Nanobody design against an Actinomycetospora STAS domain

A leucine on a helix near the C-terminus of the target, a STAS domain-containing protein from Actinomycetospora, lay where the starting nanobody's CDR2 and CDR3 loops met. Every structure and binding outcome here was computed, and nothing was tested experimentally.

Target sequence: MTATFETRALYGPPRPVLVISVIGEIDRTNDDELRRHLHRTAAQRGSESFREQYGCSEPATAVVVDLRGATFVAGNALAFLARERDGTGRPLRLVLGPRGVVRRALAAAGLESDVELYDDVADAVLAEVTPET

Starting nanobody: QVQLQESGGGLVQAGGSLRLSCAASGRTSILSSTGWYRQAPGKERELVATILKSDRIYYADSVRGRFTIARDNAKNTVYLQMNSLNPEDTAVYYCNAISVFIDIMRLVQYWGQGTQVTVSS

Predicted structure:
């Protein structure tokens, strides 16, 4: 099934985190849509008053891509995800199942060192208050 | 909804060790992480170590190899074992816990009152 994309913003210190959930298959028929969606989302900023209400002192927005619902991701889309950066300049934080087909495809493409991998969304969000080790 | 209580602080000679405890009470099942921050006089509070519900662990570079964080789920308690202490470790140490509420897209922090650690030369 062609993938659907859903974006939700999580507010809390130090910065907003945008979580993009992918459900379905990403292939040549929809990888341009994924790219456009990520670019629009990465450029997003919350309102100043909303950031202040939730203690978001940093203006740049972090991006998490939840791929646990993705059943297939084509190689071009994997390469794109590995090259993208969020508003902070960091690699995208990808949430994958521990033994999912997407994780194995990423490993087979030699892209694991180019991305930040997490087992669940909470871990990826918490990277904002727990810098990379 | 969650209360944190630190213990184990005190005065210790340089090179010595201390173990801090953070006991959590209330709705502790909602916690996504528990860890430690510290604040020395005149400095900003800094993260020391944290352990996530997933067992992922982070250490600040300044304490890596000297400090160890561990969780006892049966007691709802997180420990910070601090070895090879030096005067630069002198600070108030705060337990911190975080809940990530995905359904309402909020990150909420909880703080203890702090415990003083003083390392004398």
């Amino acid at each position: 099934m062609t993938a659907t994309f859903e974006t939700r913003a999580l507010y809390g210190p130090p910065r907003p985190v945008l979580v993009i959930s992918v459900i379905g298959e990403i292939d040549r028929t929809n990888d341009d849509e994924l790219r456009r969606h990520l670019h629009r989302t990465a450029a997003q900023r919350g309102s100043e008053s909303f950031r202040e209400q939730y203690g978001c002192s940093e203006p740049a927005t972090a991006v998490v891509v939840d791929l646990r619902g993705a059943t297939f991701v084509a190689g071009n889309a994997l390469a794109f995800l590995a090259r993208e950066r969020d508003g902070t300049g960091r690699p995208l934080r990808l949430v994958l199942g521990p033994r999912g087909v997407v994780r194995r495809a990423l490993a087979a493409a030699g892209l694991e060192s180019d991305v930040e991998l997490y087992d669940d969304v909470a871990d990826a969000v918490l990277a904002e208050v727990t810098p990379e080790t | 909804q969650v209360q944190l209580q630190e213990s184990g602080g005190g005065l210790v000679q340089a090179g010595g060790s201390l173990r801090l405890s953070c006991a959590a009470s209330g709705r502790t099942s909602i916690l996504s992480s528990t860890g430690w921050y510290r604040q020395a006089p005149g400095k900003e509070r800094e993260l020391v170590a944290t352990i996530l519900k997933s067992d992922r662990i982070y250490y600040a570079d300044s304490v890596r190899g000297r400090f160890t964080i561990a969780r006892d789920n049966a007691k709802n308690t997180v420990y910070l074992q601090m070895n090879s202490l030096n005067p630069e470790d002198t600070a108030v140490y705060y337990c911190n816990a975080i809940s990530v509420f995905i359904d309402i897209m909020r990150l909420v922090q909880y703080w203890g009152q702090g415990t003083q650690v003083t390392v004398s030369s």

Numbering is sequential along each chain, with no antibody scheme. Edits were always to the binder, and the starting nanobody was the first working design.

1. Round one combined S33Y in CDR1, S54A in CDR2 and V100Y in CDR3. Ser33 had grazed the target's Leu126, Ser54 had hydrogen-bonded to Asp123, and Val100 had rested against Ala122, Val125 and Leu126. The variant was predicted to bind far more weakly and had no reliable pose. Two large rings may have crowded the helix, though the removed hydroxyl could also have mattered.

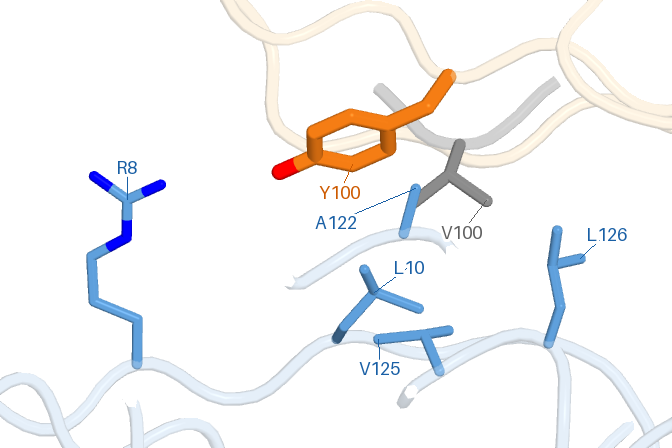
V100Y overlaid on the earlier pose, with the old side chain gray, the new one orange, and target residues including Ala122, Val125 and Leu126 blue. Each close-up shows one of several predicted models, with close polar atoms joined by dashes; some don't hold up in repeat predictions, and the text doesn't count them.

2. I57F changed a CDR2 residue without a steady partner. L107F changed a CDR3 leucine that touched the target's Leu10 and formed a backbone hydrogen bond with Tyr11. Predicted affinity was about unchanged, and neither edit was kept. Phe57 reached the target's Glu132, and Phe107 spread across Leu10 through Pro13 and Val125. However, the pose shifted and the backbone bond disappeared, perhaps offsetting the added packing.

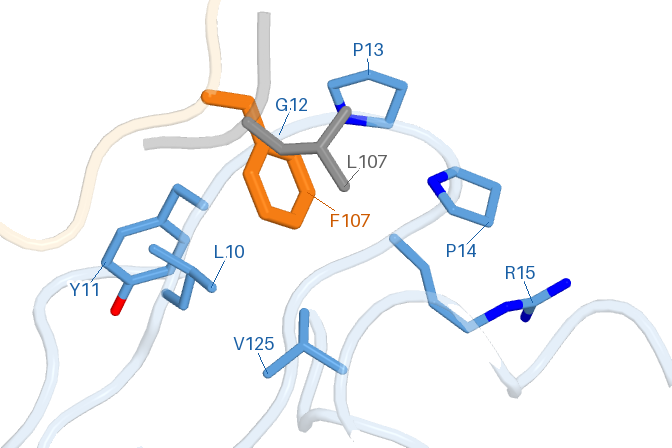
L107F beside target Leu10, Tyr11, Gly12, Pro13 and Val125.

3. L52Y and Y58I in CDR2 came with L107N. Leu52 had contacted the target's Asp123 and Leu126, Tyr58 had covered Thr130 and Pro131, and Leu107 had lain along Leu10 and Tyr11. The variant ranked worse, with no dependable pose. A polar asparagine may have suited the nonpolar patch poorly, but the edits could not be separated.

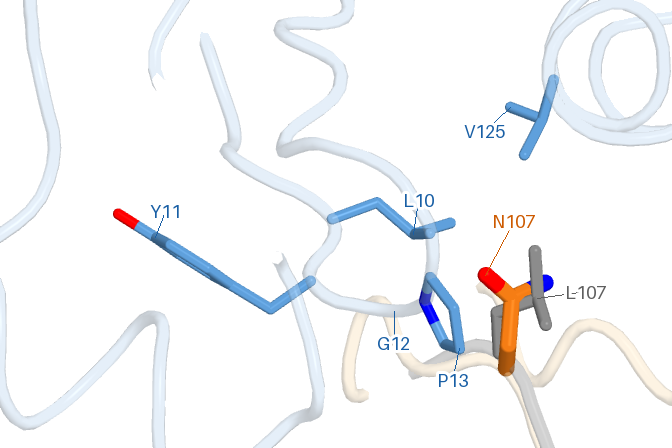
L107N overlaid on the earlier pose, near target Leu10, Tyr11 and Val125.

4. T50I replaced a CDR2 threonine lying against the target's Thr130. I102T replaced a CDR3 isoleucine that touched Val121 and hydrogen-bonded through its backbone to Arg8. The pair was predicted to strengthen binding and entered the working design. Ile50 only brushed the target's Val129 and Thr130, while Thr102 kept Val121 without the Arg8 bond, which the binder's Asp103 now made. These contacts did not explain the gain.

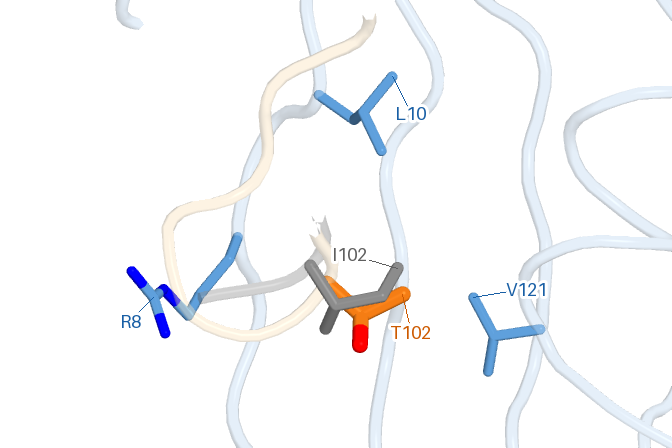
I102T near target Arg8, Leu10 and Val121.

5. The edits were L52K, R56M, I104S and L107V. Leu52 had met the target's Asp123 and Leu126, Arg56 had leaned on Tyr118, Ile104 had skimmed Arg8, and Leu107 had engaged Leu10 and Tyr11. Predicted affinity was much lower. Val107 preserved both contacts, but Lys52 retained only Leu126, Met56 scarcely reached Asp123, and Ser104 had no steady partner. The binder's Asp103 also lost its Arg8 bond. A charge beside the target's leucine may have added to these losses.

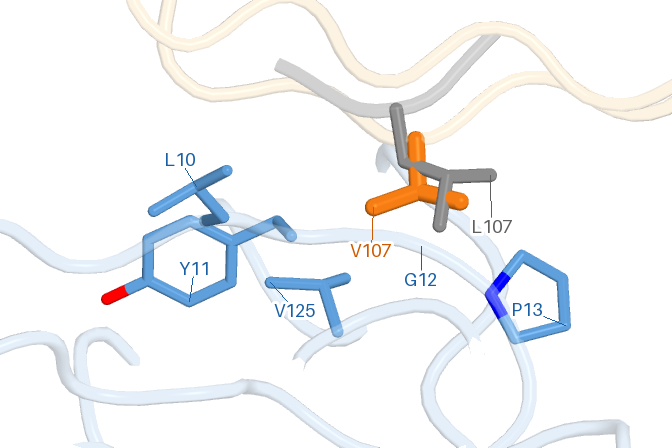
L107V beside target Leu10, Tyr11 and Val125.

6. S32F and S33D altered CDR1 serines that both grazed the target's Leu126, with Ser32 also near Ala122. D103E lengthened the residue whose backbone bonded to Arg8. The variant badly underperformed in silico, and its pose was uncertain. A bulky ring and a carboxylate may have been hard to accommodate against the nonpolar helix face.

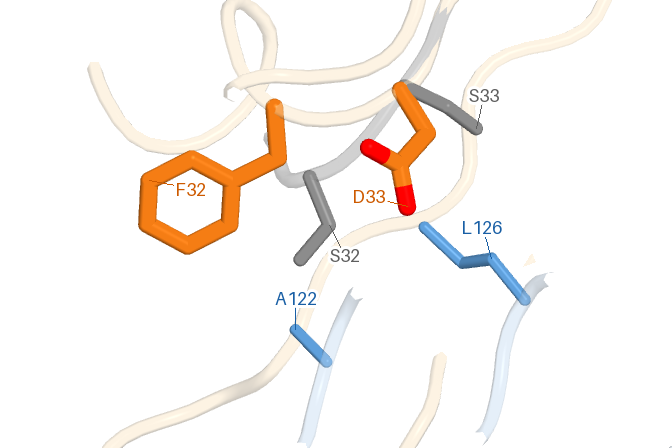
S32F and S33D overlaid on the earlier pose, by target Ala122 and Leu126.

7. S32Q and S33N changed the same lightly touching serines. S54A removed the hydroxyl bonded to the target's Asp123, and I104V shortened a residue at the fringe of Arg8. Binding was predicted to weaken. Asn33 settled against the target's Leu126, but Gln32, Ala54 and Val104 found no steady partners. The binder's Lys53 and Arg56 formed salt bridges with target Asp120 and Asp123, respectively, while Arg56 left Tyr118. Such ion pairs often add little when exposed to water, which may have applied here.

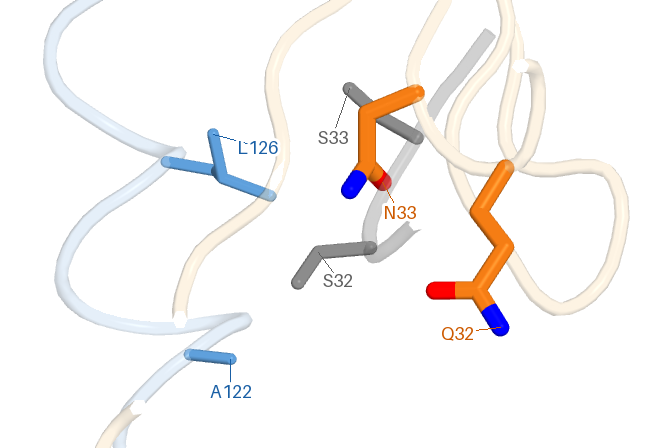
S33N and S32Q near target Ala122 and Leu126.

8. S33H, L52F and R56H put rings in place of residues that had, respectively, skimmed the target's Leu126, contacted Asp123 and Leu126, and rested on Tyr118. The variant ranked far worse and could not be placed with confidence. Rigid rings at both 33 and 52 may have competed for room around the target's leucine.

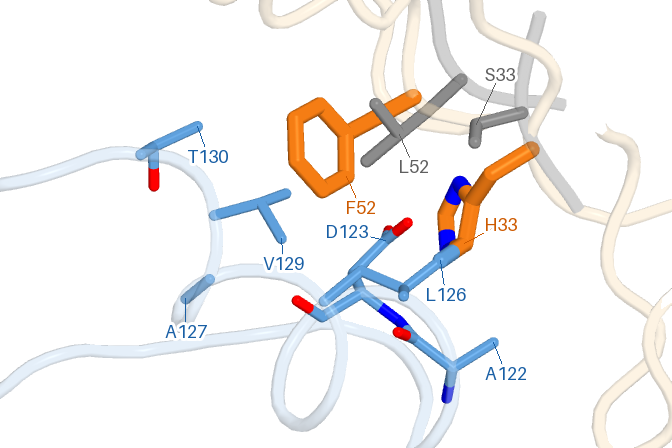
L52F and S33H near target Asp123, Leu126 and Thr130.

9. L52P replaced the leucine against the target's Asp123 and Leu126, and L107I changed the branching of the one along Leu10 and Tyr11. The pair was predicted to bind more weakly. Ile107 kept its backbone bond and added Gly12 and Val125, but Pro52 hardly reached Leu126. The binder's Ser54 and Asp103 lost their hydrogen bonds to target Asp123 and Arg8. Proline's constrained backbone may have distorted CDR2.

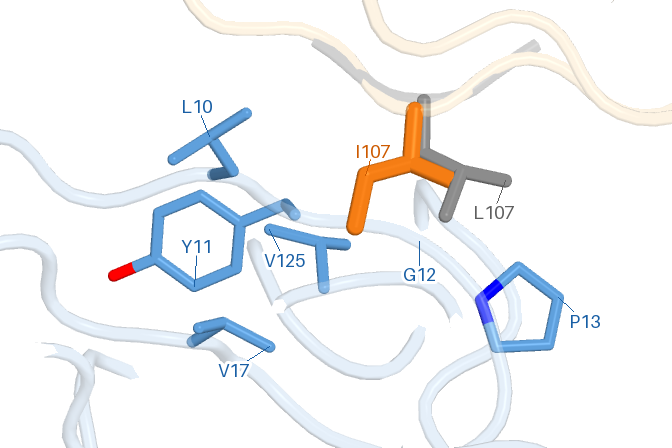
L107I among target Leu10, Tyr11, Gly12 and Val125.

10. S32N and S33I changed the serines at the edge of the target's Leu126. R106L replaced an arginine now only loosely touching Leu10, Tyr11 and Tyr54, and L107M replaced its neighbor along Leu10 and Tyr11. The variant outperformed the working design in silico and succeeded it.

Asn32 and Ile33 both pressed against the target's Leu126. Leu106 met Tyr11 and Tyr54, and Met107 kept the backbone bond while reaching Gly12, Pro13 and Val129. The binder's Leu52, Ser54 and Arg56 let go of target Leu126, Asp123 and Tyr118. CDR1 seemed to have taken over covering the helix, a task suited to a nonpolar isoleucine.

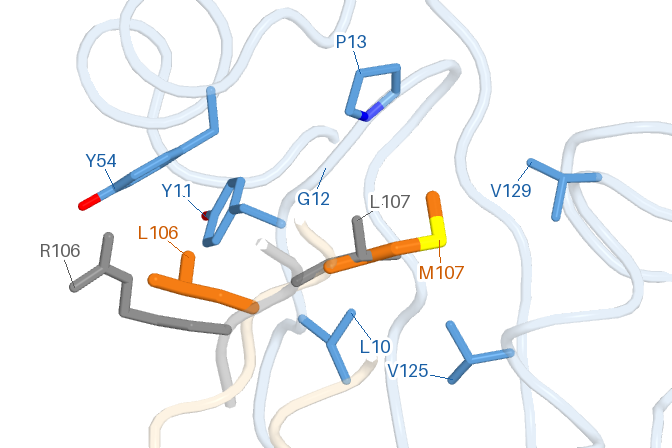
L107M and R106L by target Tyr11, Pro13, Tyr54 and Val129.

11. L106R and M107L restored two starting residues. Leu106 had touched the target's Tyr11 and Tyr54, and Met107 had engaged Tyr11, Gly12, Pro13 and Val129. The variant ranked about the same, so the working design stood. Arg106 hydrogen-bonded to the target's Tyr54, and Leu107 kept only the backbone bond. Since undoing both edits cost little, the preceding gain probably came from the CDR1 pair.

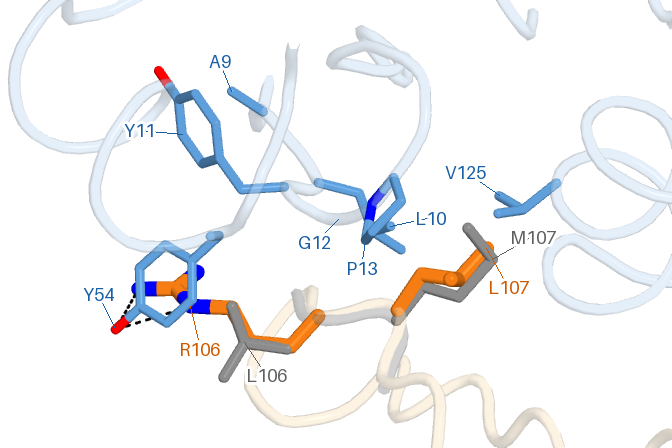
M107L and L106R near target Leu10, Tyr11 and Tyr54.

12. I98P and L106I changed CDR3 residues resting, respectively, on the target's Val129 and on Tyr11 and Tyr54. Predicted affinity was far lower, and no trustworthy pose emerged. Proline lacks a backbone NH and may have disrupted the base of the loop, although Ile106 could have contributed.

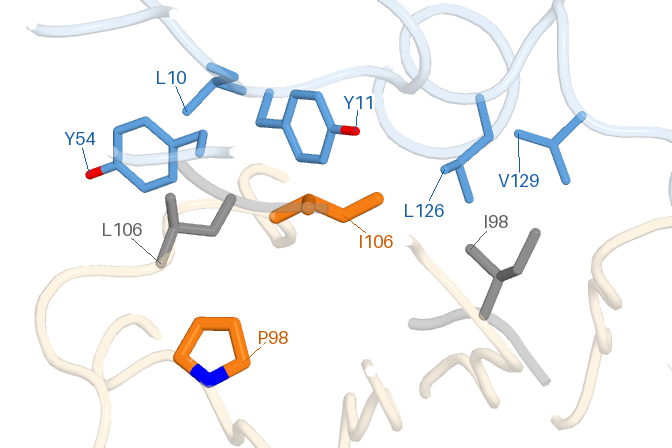
L106I and I98P near target Tyr11, Tyr54 and Val129.

13. L52F, Y58G, V100G and L106M came together. Leu52 now only brushed the target's Thr130, Tyr58 covered Thr130 and Pro131, Val100 sat on Ala122, Val125 and Leu126, and Leu106 met Tyr11 and Tyr54. The set was predicted to weaken binding greatly. In a different pose, Phe52 found Leu126, Gly58 skimmed Val129 and Thr130, and Gly100 and Met106 had no steady contacts. The glycines probably removed too much packing surface.

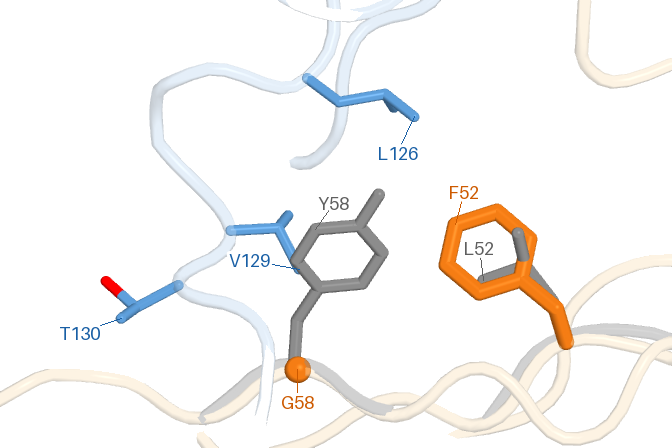
Y58G and L52F by target Leu126, Val129 and Thr130, with the old binder overlaid on the new pose.

14. L52F again changed the leucine near the target's Thr130, joined by Y58E over Thr130 and Pro131 and V100L over Ala122, Val125 and Leu126. The variant ranked much worse, without a credible pose. Glutamate was probably a poor substitute for a ring against proline, and leucine may have fitted the valine's niche badly.

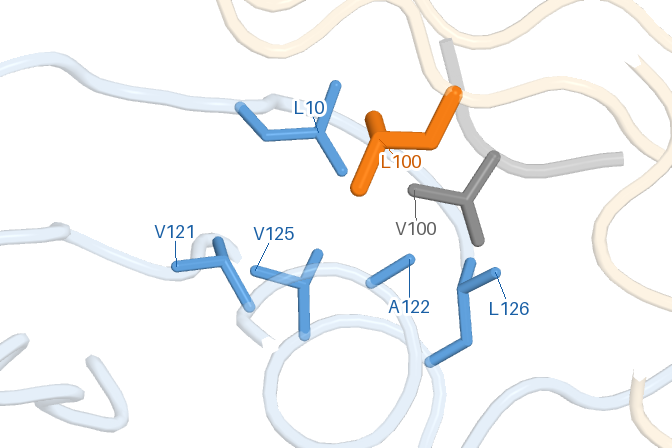
V100L near target Ala122, Val125 and Leu126.

15. D55G changed a CDR2 residue with no steady partner, T102L a threonine on the target's Val121 and Ala122, and L106R the leucine on Tyr11 and Tyr54. The variant was predicted to bind more tightly and became the working design. Leu102 kept both contacts and added a backbone bond to the target's Arg8, while Arg106 packed against and hydrogen-bonded to Tyr54. Gly55 stayed clear of the target. Fuller nonpolar cover and the new bonds may have helped, but no edit was isolated.

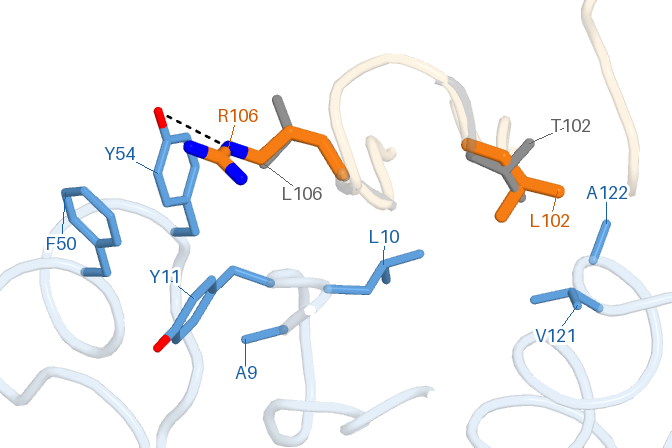
L106R and T102L by target Tyr54, Val121 and Ala122.

That variant was the best overall, carrying S32N, S33I, T50I, D55G, I102L and L107M relative to the start. It ranked far better than the starting nanobody, with a moderately confident predicted interface.

Final nanobody: QVQLQESGGGLVQAGGSLRLSCAASGRTSILNITGWYRQAPGKERELVAIILKSGRIYYADSVRGRFTIARDNAKNTVYLQMNSLNPEDTAVYYCNAISVFLDIMRMVQYWGQGTQVTVSS

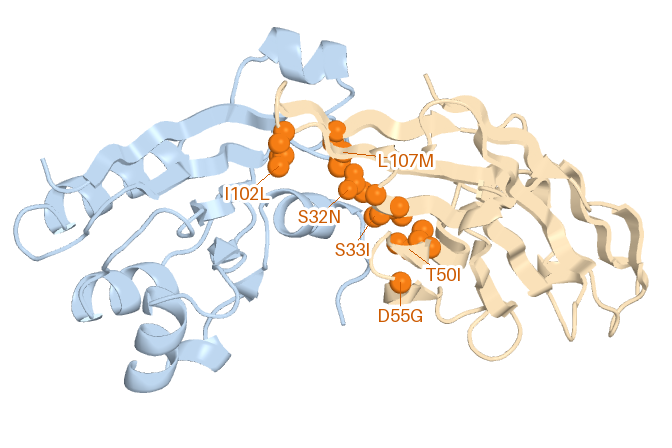
The final complex, with the target pale blue, the binder pale orange, and side chains that differ from the start as orange spheres.

The predictions favored closely fitted, mostly nonpolar cover of the target's helix from Val121 to Val129. The binder supplied Asn32 and Ile33 at Leu126, Val100 at Ala122, Val125 and Leu126, Leu102 at Val121 and Ala122, and Ile98 at Val129. Binder Leu47, Ile50 and aromatic Tyr58 covered the target's Thr130 and Pro131.

Along the target's Arg8 to Tyr11 strand, the favored design used backbone hydrogen bonds from binder positions 102, 105 and 107, with Met105 packing on Leu10 and Val19. Methionine or leucine suited position 107, and arginine or leucine at 106 could meet the target's Tyr54.

The predictions disfavored variants with a ring or negative charge at binder position 33, proline at 98, or any tested replacement of Leu52, Tyr58 or Val100. Those edits always came with others, so each remains a caution rather than an isolated effect.